A nanobody against a Bacillus cupin domain-containing protein

The target is a cupin domain-containing protein from Bacillus, possibly one domain of a longer chain. Its site consists mainly of strands, with aromatic side chains beside a stretch of exposed backbone.

Target sequence: MIEDDGNYMTCPFIPFDNETKFEVYKMEIKSGGVHKSNPHYKGVKEYVFVSTGNIEIEIEDKVYRASSGEAVVFPGDVYHTYKNIGETTVSTFILFFYPNR

Starting nanobody: QVQLQESGGGLVQPGGSLRLSCSASGSTISDYTLGWYRQALGKQRELVANIFTGGFTLYIDSVKGRFTISRDNAKNMVYLQMNSLKPEDTAVYFCNALRFDVDDGGISTAYWGQGTQVTVSS

The two are predicted to dock like this:
């Protein structure tokens, strides 16, 4: 499990596969946690599936919110910020789809 | 529009098994990511398992090896086989269907069933 600052943890879940062109990480953010993410490879699509809790994703001047059983889909090749504005740990799976690889 | 209805819940002893079914109507489920979620009394709804359009599956750690999600696109059904049940599996179980439009960016459309109660009690 990879941590950024103690409030943000990721670990590989499903490795990249040339046939499917995606990989999956598990991501957890403790209450009040904020993680700024650098742009990924050009053209990548990012799917954040919420397992438990609530997440807010800021992308430039837009804000997306999702709860358990919902997902946020956005271009992963821009700066984006994950926030947990709730009172419990948010747990997600992040799928990165690389259509140009 | 997808309408989802769960069935197969009930009371079972620890170590027992149940098979949950979810029937979809209004639209075919072939283009949807399907899932089972659960909500125990006083807790938040949490993921149990997902199955993607291509058949790929994800499980939370606490149910791996005990639960199996499956889909039958021809019958518009999704299933959850639950083995080796424990008291902590007691919850209302909901099936769910998601469809994505990646070009628009934003939240996927989520459809939910009404839920079925599973109670594991010694």

Residues are numbered sequentially along each chain, without an antibody numbering scheme. All structures and binding outcomes here are computational estimates, and none has been measured.

Initially, the binder's CDR3 loop pairs with the backbone of target Ala71 and Val73, while CDR2 rests against target Phe13, Ile14, Phe49, Phe93 and Leu95. Every substitution is in the binder, and each round is compared with the baseline, the best design so far.

Round 1. The CDR3 substitutions p.Asp104Glu, p.Gly106Ala and p.Ile107Val are predicted to be deleterious. In the baseline, binder Asp104 has no steady contact, Gly106 hydrogen-bonds backbone to backbone with target Val73, and Ile107 grazes target Arg65 and Glu70 through Val72. The variant cannot be placed reliably, so contacts do not explain the loss. The starting design stays.

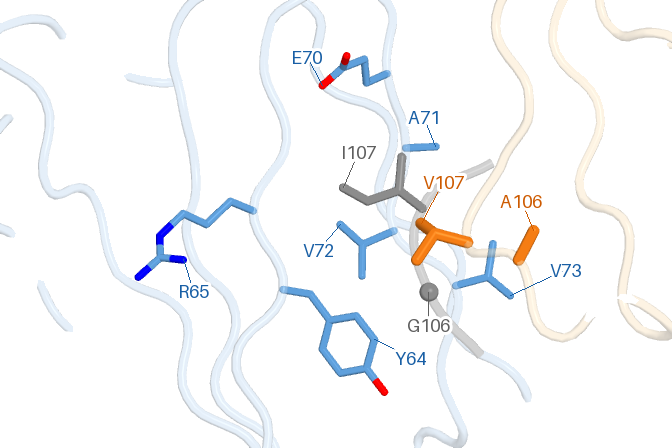
Binder p.Ile107Val and p.Gly106Ala, overlaid on the baseline pose near target Arg65, Ala71 and Val73, with old side chains gray, new ones orange and target residues blue. Dashes in these pictures mark polar contacts in a single prediction; only those that persist from model to model count as bonds in the text.

Round 2. With p.Phe52Met, p.Gly105Asp and p.Gly106His, predicted affinity falls sharply. Binder Phe52 in CDR2 had rested against target Phe49 and Leu95, and Gly105 lay near target Tyr64 and Val73. Losing a ring or bringing charge to this nonpolar surface may be costly, but the new arrangement is uncertain. The variant is dropped.

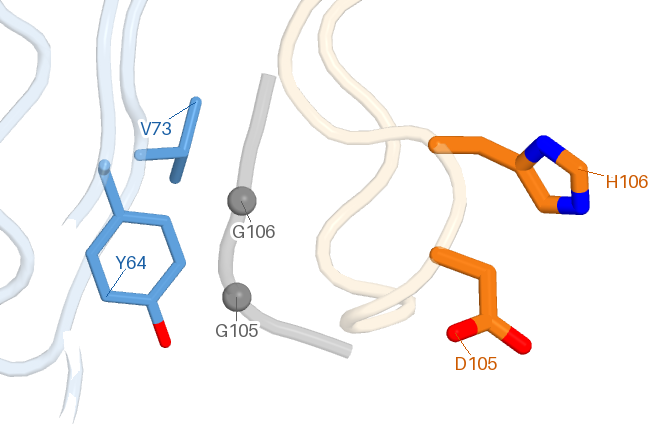
Binder p.Gly106His and p.Gly105Asp, overlaid on the baseline pose beside target Tyr64 and Val73.

Round 3. Combining p.Asn96Phe, p.Leu98Thr and p.Gly106Tyr in CDR3 is predicted to destabilize the complex greatly. Phenylalanine cannot make binder Asn96's hydrogen bond to the target Gly69 backbone, and threonine offers target Phe49 less nonpolar surface than leucine. No dependable model emerges, and the baseline stands.

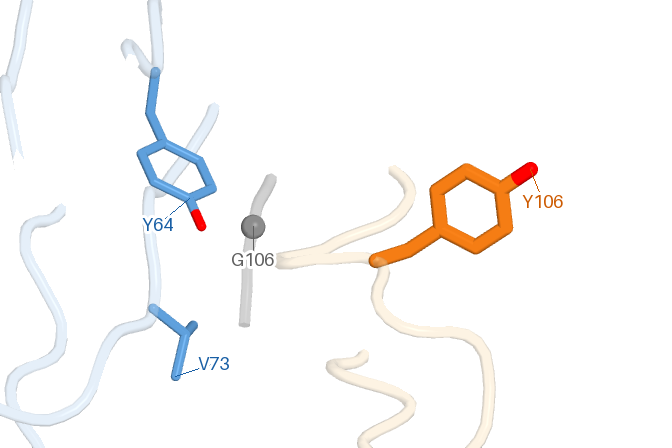
Binder p.Gly106Tyr, overlaid on the baseline pose near target Tyr64 and Val73.

Round 4. For p.Phe56Val, p.Gly106Leu and p.Ser108Thr, the predicted effect is strongly negative. Binder Phe56 in CDR2 had leaned on target Ile14, and Ser108 in CDR3 paired with the target Ala71 backbone. Valine shortens the reach, while leucine and threonine may crowd the pairing. The variant's placement is unresolved, and it is discarded.

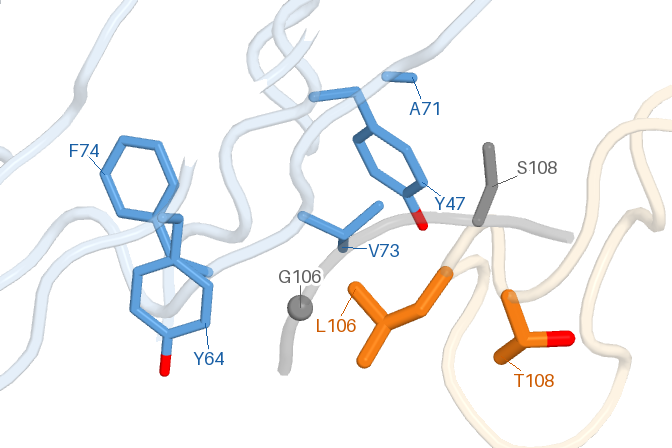
Binder p.Gly106Leu and p.Ser108Thr, overlaid on the baseline pose near target Tyr47, Ala71 and Val73.

Round 5. The set p.Phe100Tyr, p.Ile107Met and p.Ser108Thr is predicted to be highly deleterious. Binder Phe100 in CDR3 had nestled among target Tyr47, Phe49, Ala71 and Val73, where an added hydroxyl might lack room or a partner. No trustworthy structure supports that inference, and nothing is kept.

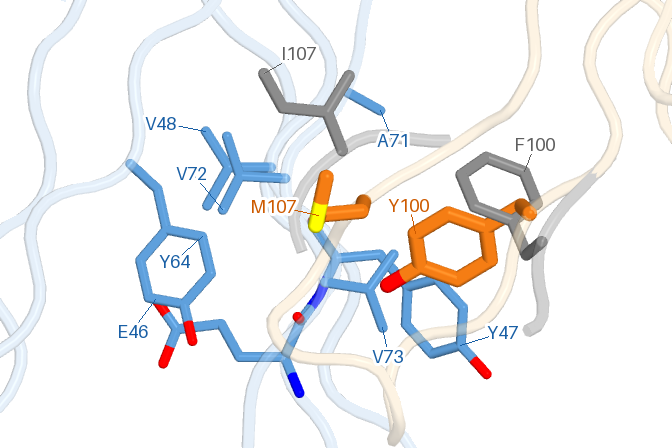
Binder p.Phe100Tyr and p.Ile107Met, overlaid on the baseline pose near target Tyr47, Tyr64 and Val73.

Round 6. After p.Phe100Leu, p.Gly106Tyr and p.Ile107Tyr, predicted affinity drops steeply. Leucine may underfill the space binder Phe100 occupied, and the tyrosines add bulk along the paired backbone. The binding mode is unclear, so the baseline is retained.

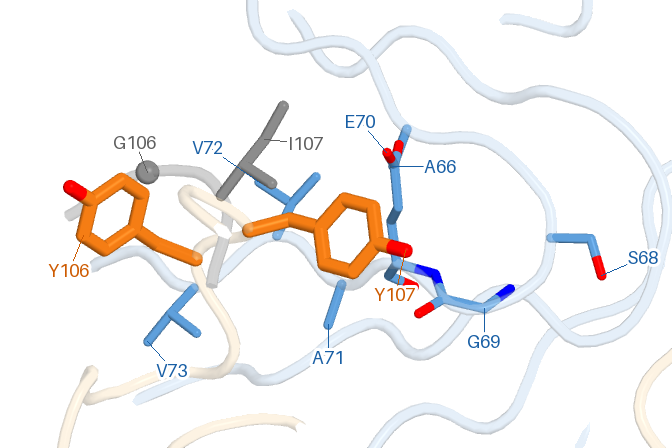
Binder p.Gly106Tyr and p.Ile107Tyr, overlaid on the baseline pose along target Glu70 through Val73.

Round 7. Together, p.Gly105Val, p.Gly106Ser and p.Ile107Val are predicted to stabilize the complex greatly. Binder Val105 now lies against target Tyr64 and Phe74, and Val107 against Tyr64, where their predecessors made only glancing contacts. Ser106 keeps the backbone bond to target Val73, although binder Leu47 loses its backbone pairing with target Ser51. Valine favors extended strands and suits aromatic surfaces, which may explain the gain, but no substitution is isolated. This becomes the baseline.

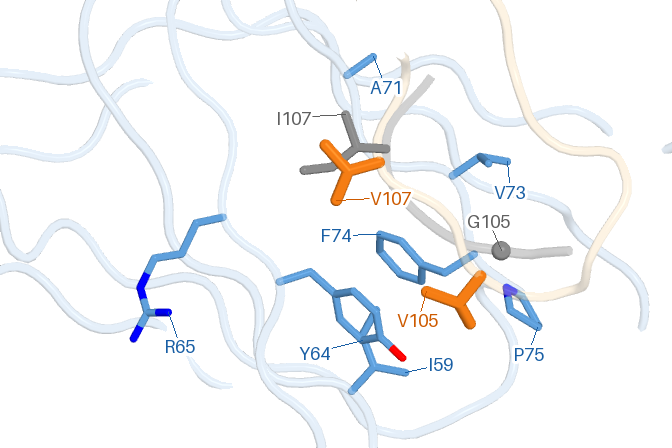
Binder p.Ile107Val and p.Gly105Val near target Tyr64, Val73 and Phe74.

Round 8. The substitutions p.Leu58Phe, p.Phe100Tyr and p.Val107Ile have a large negative predicted effect. Binder Leu58 in CDR2 had fitted among target Phe13, Ile14, Val24 and Phe93, possibly too snugly for a ring, and Val107 covered target Tyr64. The variant has no credible placement and is set aside.

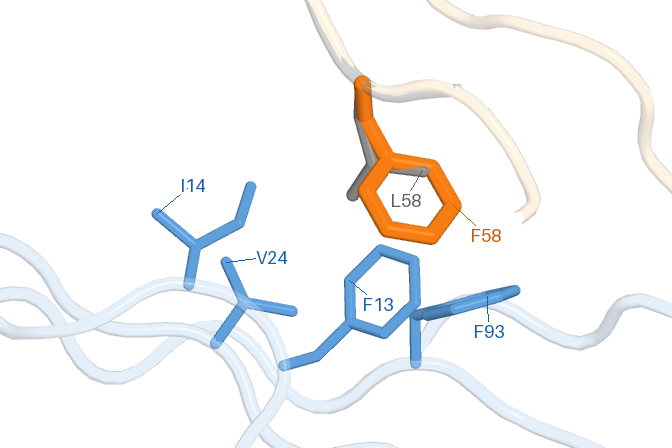
Binder p.Leu58Phe, overlaid on the baseline pose among target Phe13, Ile14, Val24 and Phe93.

Round 9. Introducing p.Leu58Lys, p.Asn96Ala and p.Ser106Met is predicted to be severely deleterious. Lysine brings charge to binder Leu58's hydrophobic surroundings, and alanine removes the amide that bonded to target Gly69. Either could matter, but the modelled complex is unreliable. The baseline holds.

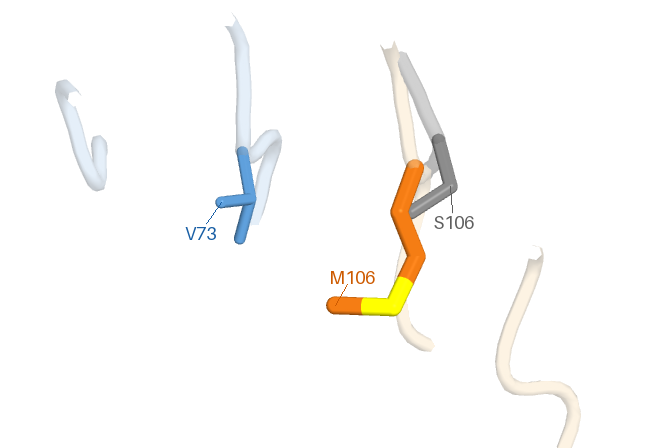
Binder p.Ser106Met beside target Val73.

Round 10. With p.Tyr59Val, p.Asp104Ile and p.Ser108Thr, predicted affinity falls substantially. Binder Tyr59 in CDR2 only brushed target Phe13, and Asp104 skimmed target Val73 through Pro75. Ser108 was closely bonded to target Ala71, making threonine's extra methyl a suspect, though the new contacts are unknown. The variant is rejected.

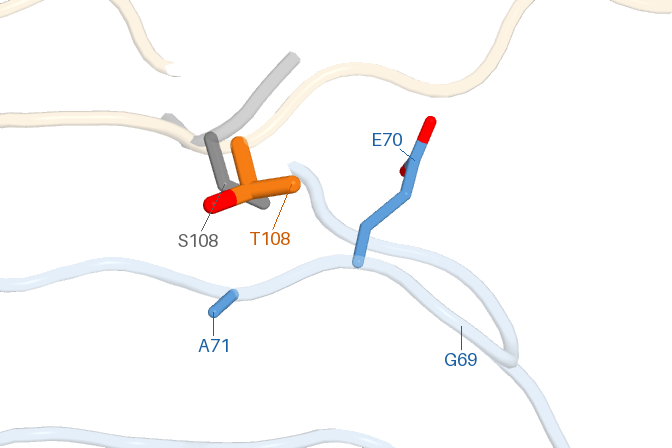
Binder p.Ser108Thr near target Gly69, Glu70 and Ala71.

Round 11. The combination p.Thr33Val, p.Ser106Val and p.Ser108Ala is predicted to be neutral. Binder position 33 in CDR1 still just reaches target Phe49. Val106 adds packing against target Val73, while Ala108 gives up packing and the hydroxyl's bond to target Ala71. Both retain their backbone pairing, suggesting that neither needs a hydroxyl. The baseline is unchanged.

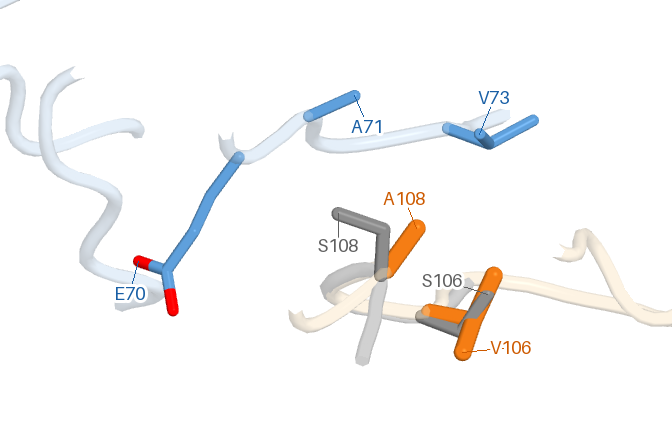
Binder p.Ser106Val and p.Ser108Ala near target Glu70, Ala71 and Val73.

Round 12. Applying p.Leu58Tyr, p.Asp104Ser and p.Ala110Ile is predicted to destabilize the complex markedly. Tyrosine may overfill binder Leu58's niche, and isoleucine enlarges a CDR3 residue that had only skirted target Gly69 and Glu70. The variant's position is doubtful, and it is not adopted.

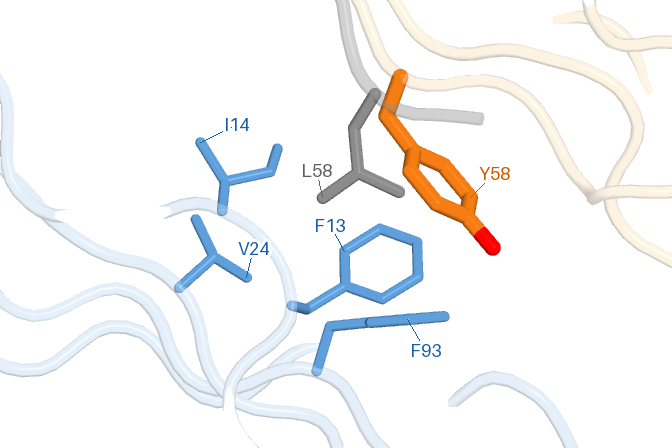
Binder p.Leu58Tyr among target Phe13, Ile14, Val24 and Phe93.

Round 13. The substitutions p.Gly54Asn, p.Ser108Ala and p.Thr109Lys are predicted to be beneficial. Binder positions 54 (CDR2) and 109 (CDR3) previously lacked steady contacts. Asn54 now grazes target Thr20 and Phe22, and Lys109 lies against target Glu70 in a salt bridge. Ala108 keeps its backbone pairing, and framework Tyr37 gains a hydrogen bond to the target Val50 backbone. Complementary charge may contribute, but its share is unknown. All three enter the baseline.

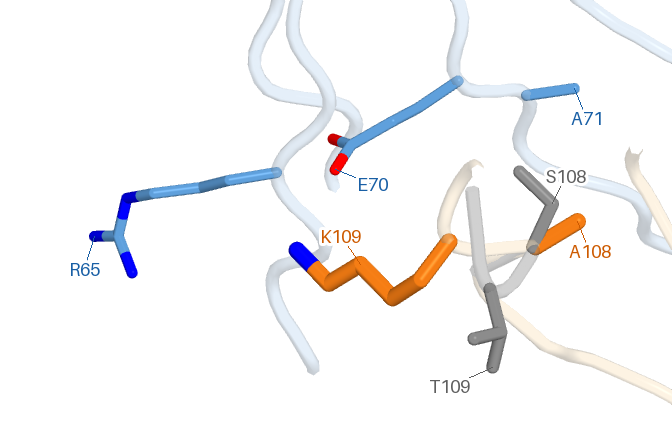
Binder p.Ser108Ala and p.Thr109Lys near target Arg65, Glu70 and Ala71.

Round 14. With p.Asn54Met, p.Leu98Ile and p.Asp104Thr, predicted affinity is essentially unchanged. Binder Met54 loses asparagine's faint contacts, Ile98 meets target Phe49 as leucine did, and Thr104 stays peripheral. Swapping similar aliphatic groups appears tolerable at position 98. The baseline remains.

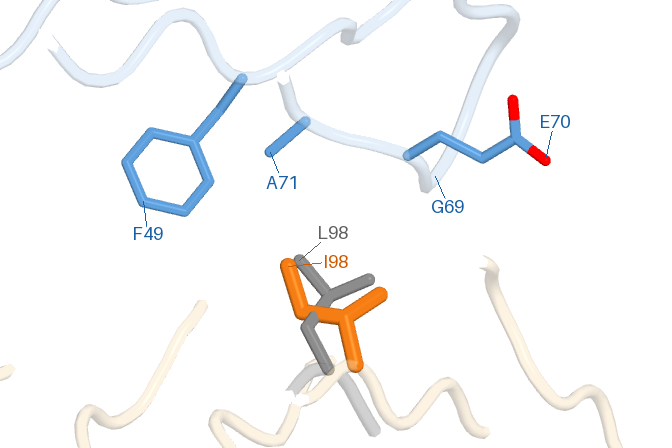
Binder p.Leu98Ile near target Phe49 and Ala71.

Round 15. For p.Leu58Ala, p.Val105Phe and p.Ser106Asp, the predicted effect is strongly negative. Alanine probably leaves a gap where binder Leu58 met target Phe13, Val24 and Phe93. Phenylalanine may crowd target Tyr64 and Phe74, and aspartate puts charge beside target Val73. No convincing complex distinguishes these possibilities, and the variant is dropped.

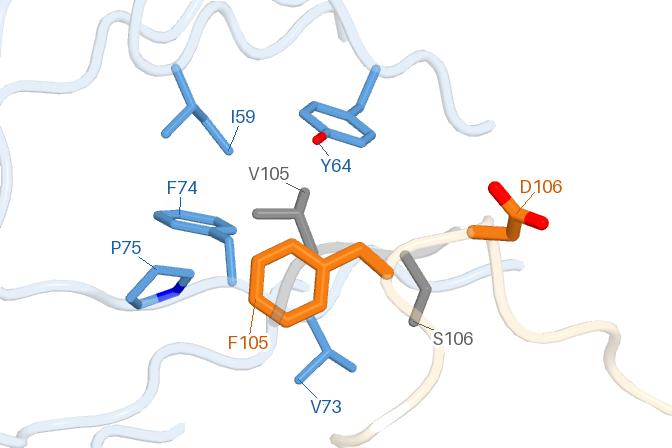
Binder p.Val105Phe and p.Ser106Asp near target Tyr64, Val73 and Phe74.

Round 16. The set p.Thr33Val, p.Val102Pro and p.Asp104Gly is predicted to be neutral. Binder Pro102 in CDR3 brushes target Lys45, whereas valine had no steady partner, and positions 33 and 104 keep their light contacts. Such marginal involvement may explain the tolerance. None is carried forward.

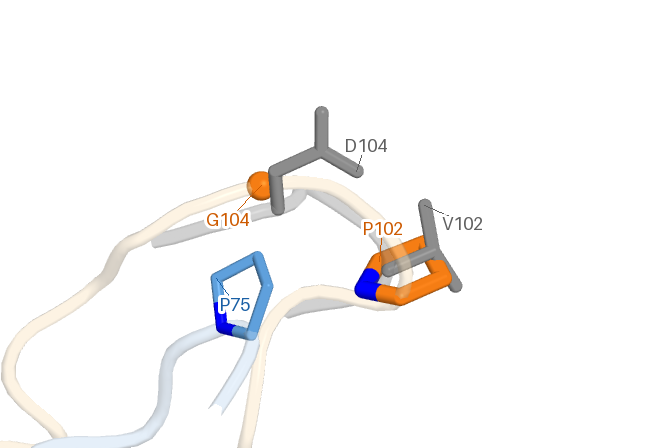
Binder p.Asp104Gly and p.Val102Pro near target Pro75.

Round 17. Combining p.Leu58Phe, p.Leu98Ile and p.Phe100Gly makes predicted affinity fall sharply. Glycine removes the ring that sat among target Tyr47, Phe49, Ala71 and Val73. Since binder Ile98 was tolerated in round 14, positions 58 and 100 are likelier causes, although the structure is uncertain. The baseline stays.

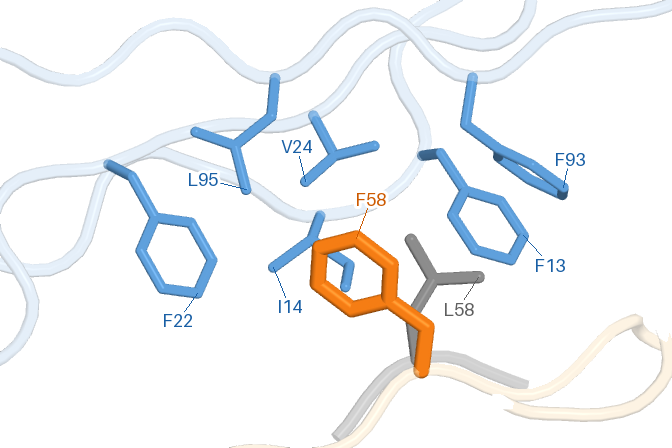
Binder p.Leu58Phe among target Phe13, Val24, Phe93 and Leu95.

Round 18. The predicted effect of p.Asp103Glu, p.Ser106Ala and p.Lys109Gln is negligible. Binder position 103 in CDR3 loses a faint contact with target Lys45, and Ala106 preserves the bond to target Val73. Gln109 gives up the salt bridge to target Glu70, suggesting that it is dispensable or offset by new packing from binder Phe52, Leu58 and Leu98. The baseline is kept.

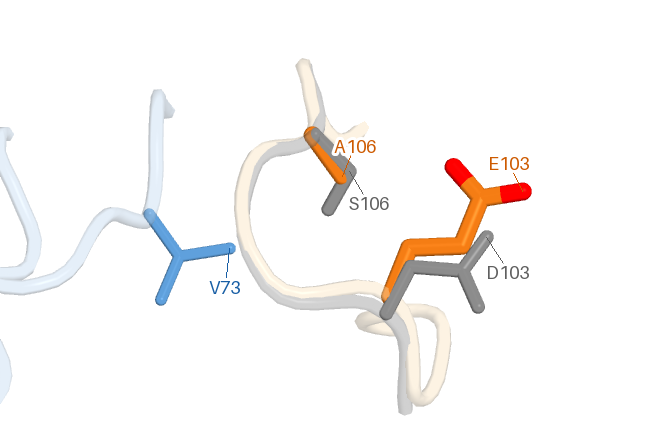
Binder p.Ser106Ala and p.Asp103Glu near target Val73.

The best design comes from round 13 and carries p.Gly54Asn, p.Gly105Val, p.Gly106Ser, p.Ile107Val, p.Ser108Ala and p.Thr109Lys. Its interface is confidently modelled, and its predicted affinity far exceeds that of the starting design.

Final nanobody: QVQLQESGGGLVQPGGSLRLSCSASGSTISDYTLGWYRQALGKQRELVANIFTNGFTLYIDSVKGRFTISRDNAKNMVYLQMNSLKPEDTAVYFCNALRFDVDDVSVAKAYWGQGTQVTVSS

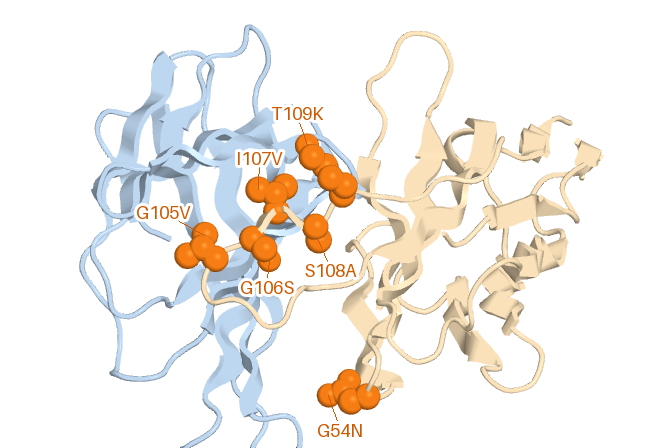
The final complex, with the target pale blue, the binder pale orange and side chains that differ from the start as orange spheres.

The predictions favor a CDR3 that pairs with the backbone of target Ala71 and Val73 and presents valines at binder positions 105 and 107 to the patch formed by target Tyr64 and Phe74. Compact, uncharged residues suit the pairing positions: serine, alanine or valine at 106, and serine or alanine at 108. Binder Lys109 complements target Glu70 but appears replaceable, and positions 33, 54 and 102 through 104 allow some variation.

The favored designs also keep binder Leu58 against target Phe13, Val24 and Phe93, Phe100 against target Tyr47 and Phe49, and an aliphatic residue at 98. They retain binder Phe52, Phe56 and Asn96, along with contacts from framework Tyr37, Gln44, Arg45, Leu47 and Trp112. The predictions argue against replacing Leu58 or Phe100, placing long, aromatic or charged side chains at 106, or using threonine at 108. Because every round combines substitutions, these preferences remain inferences.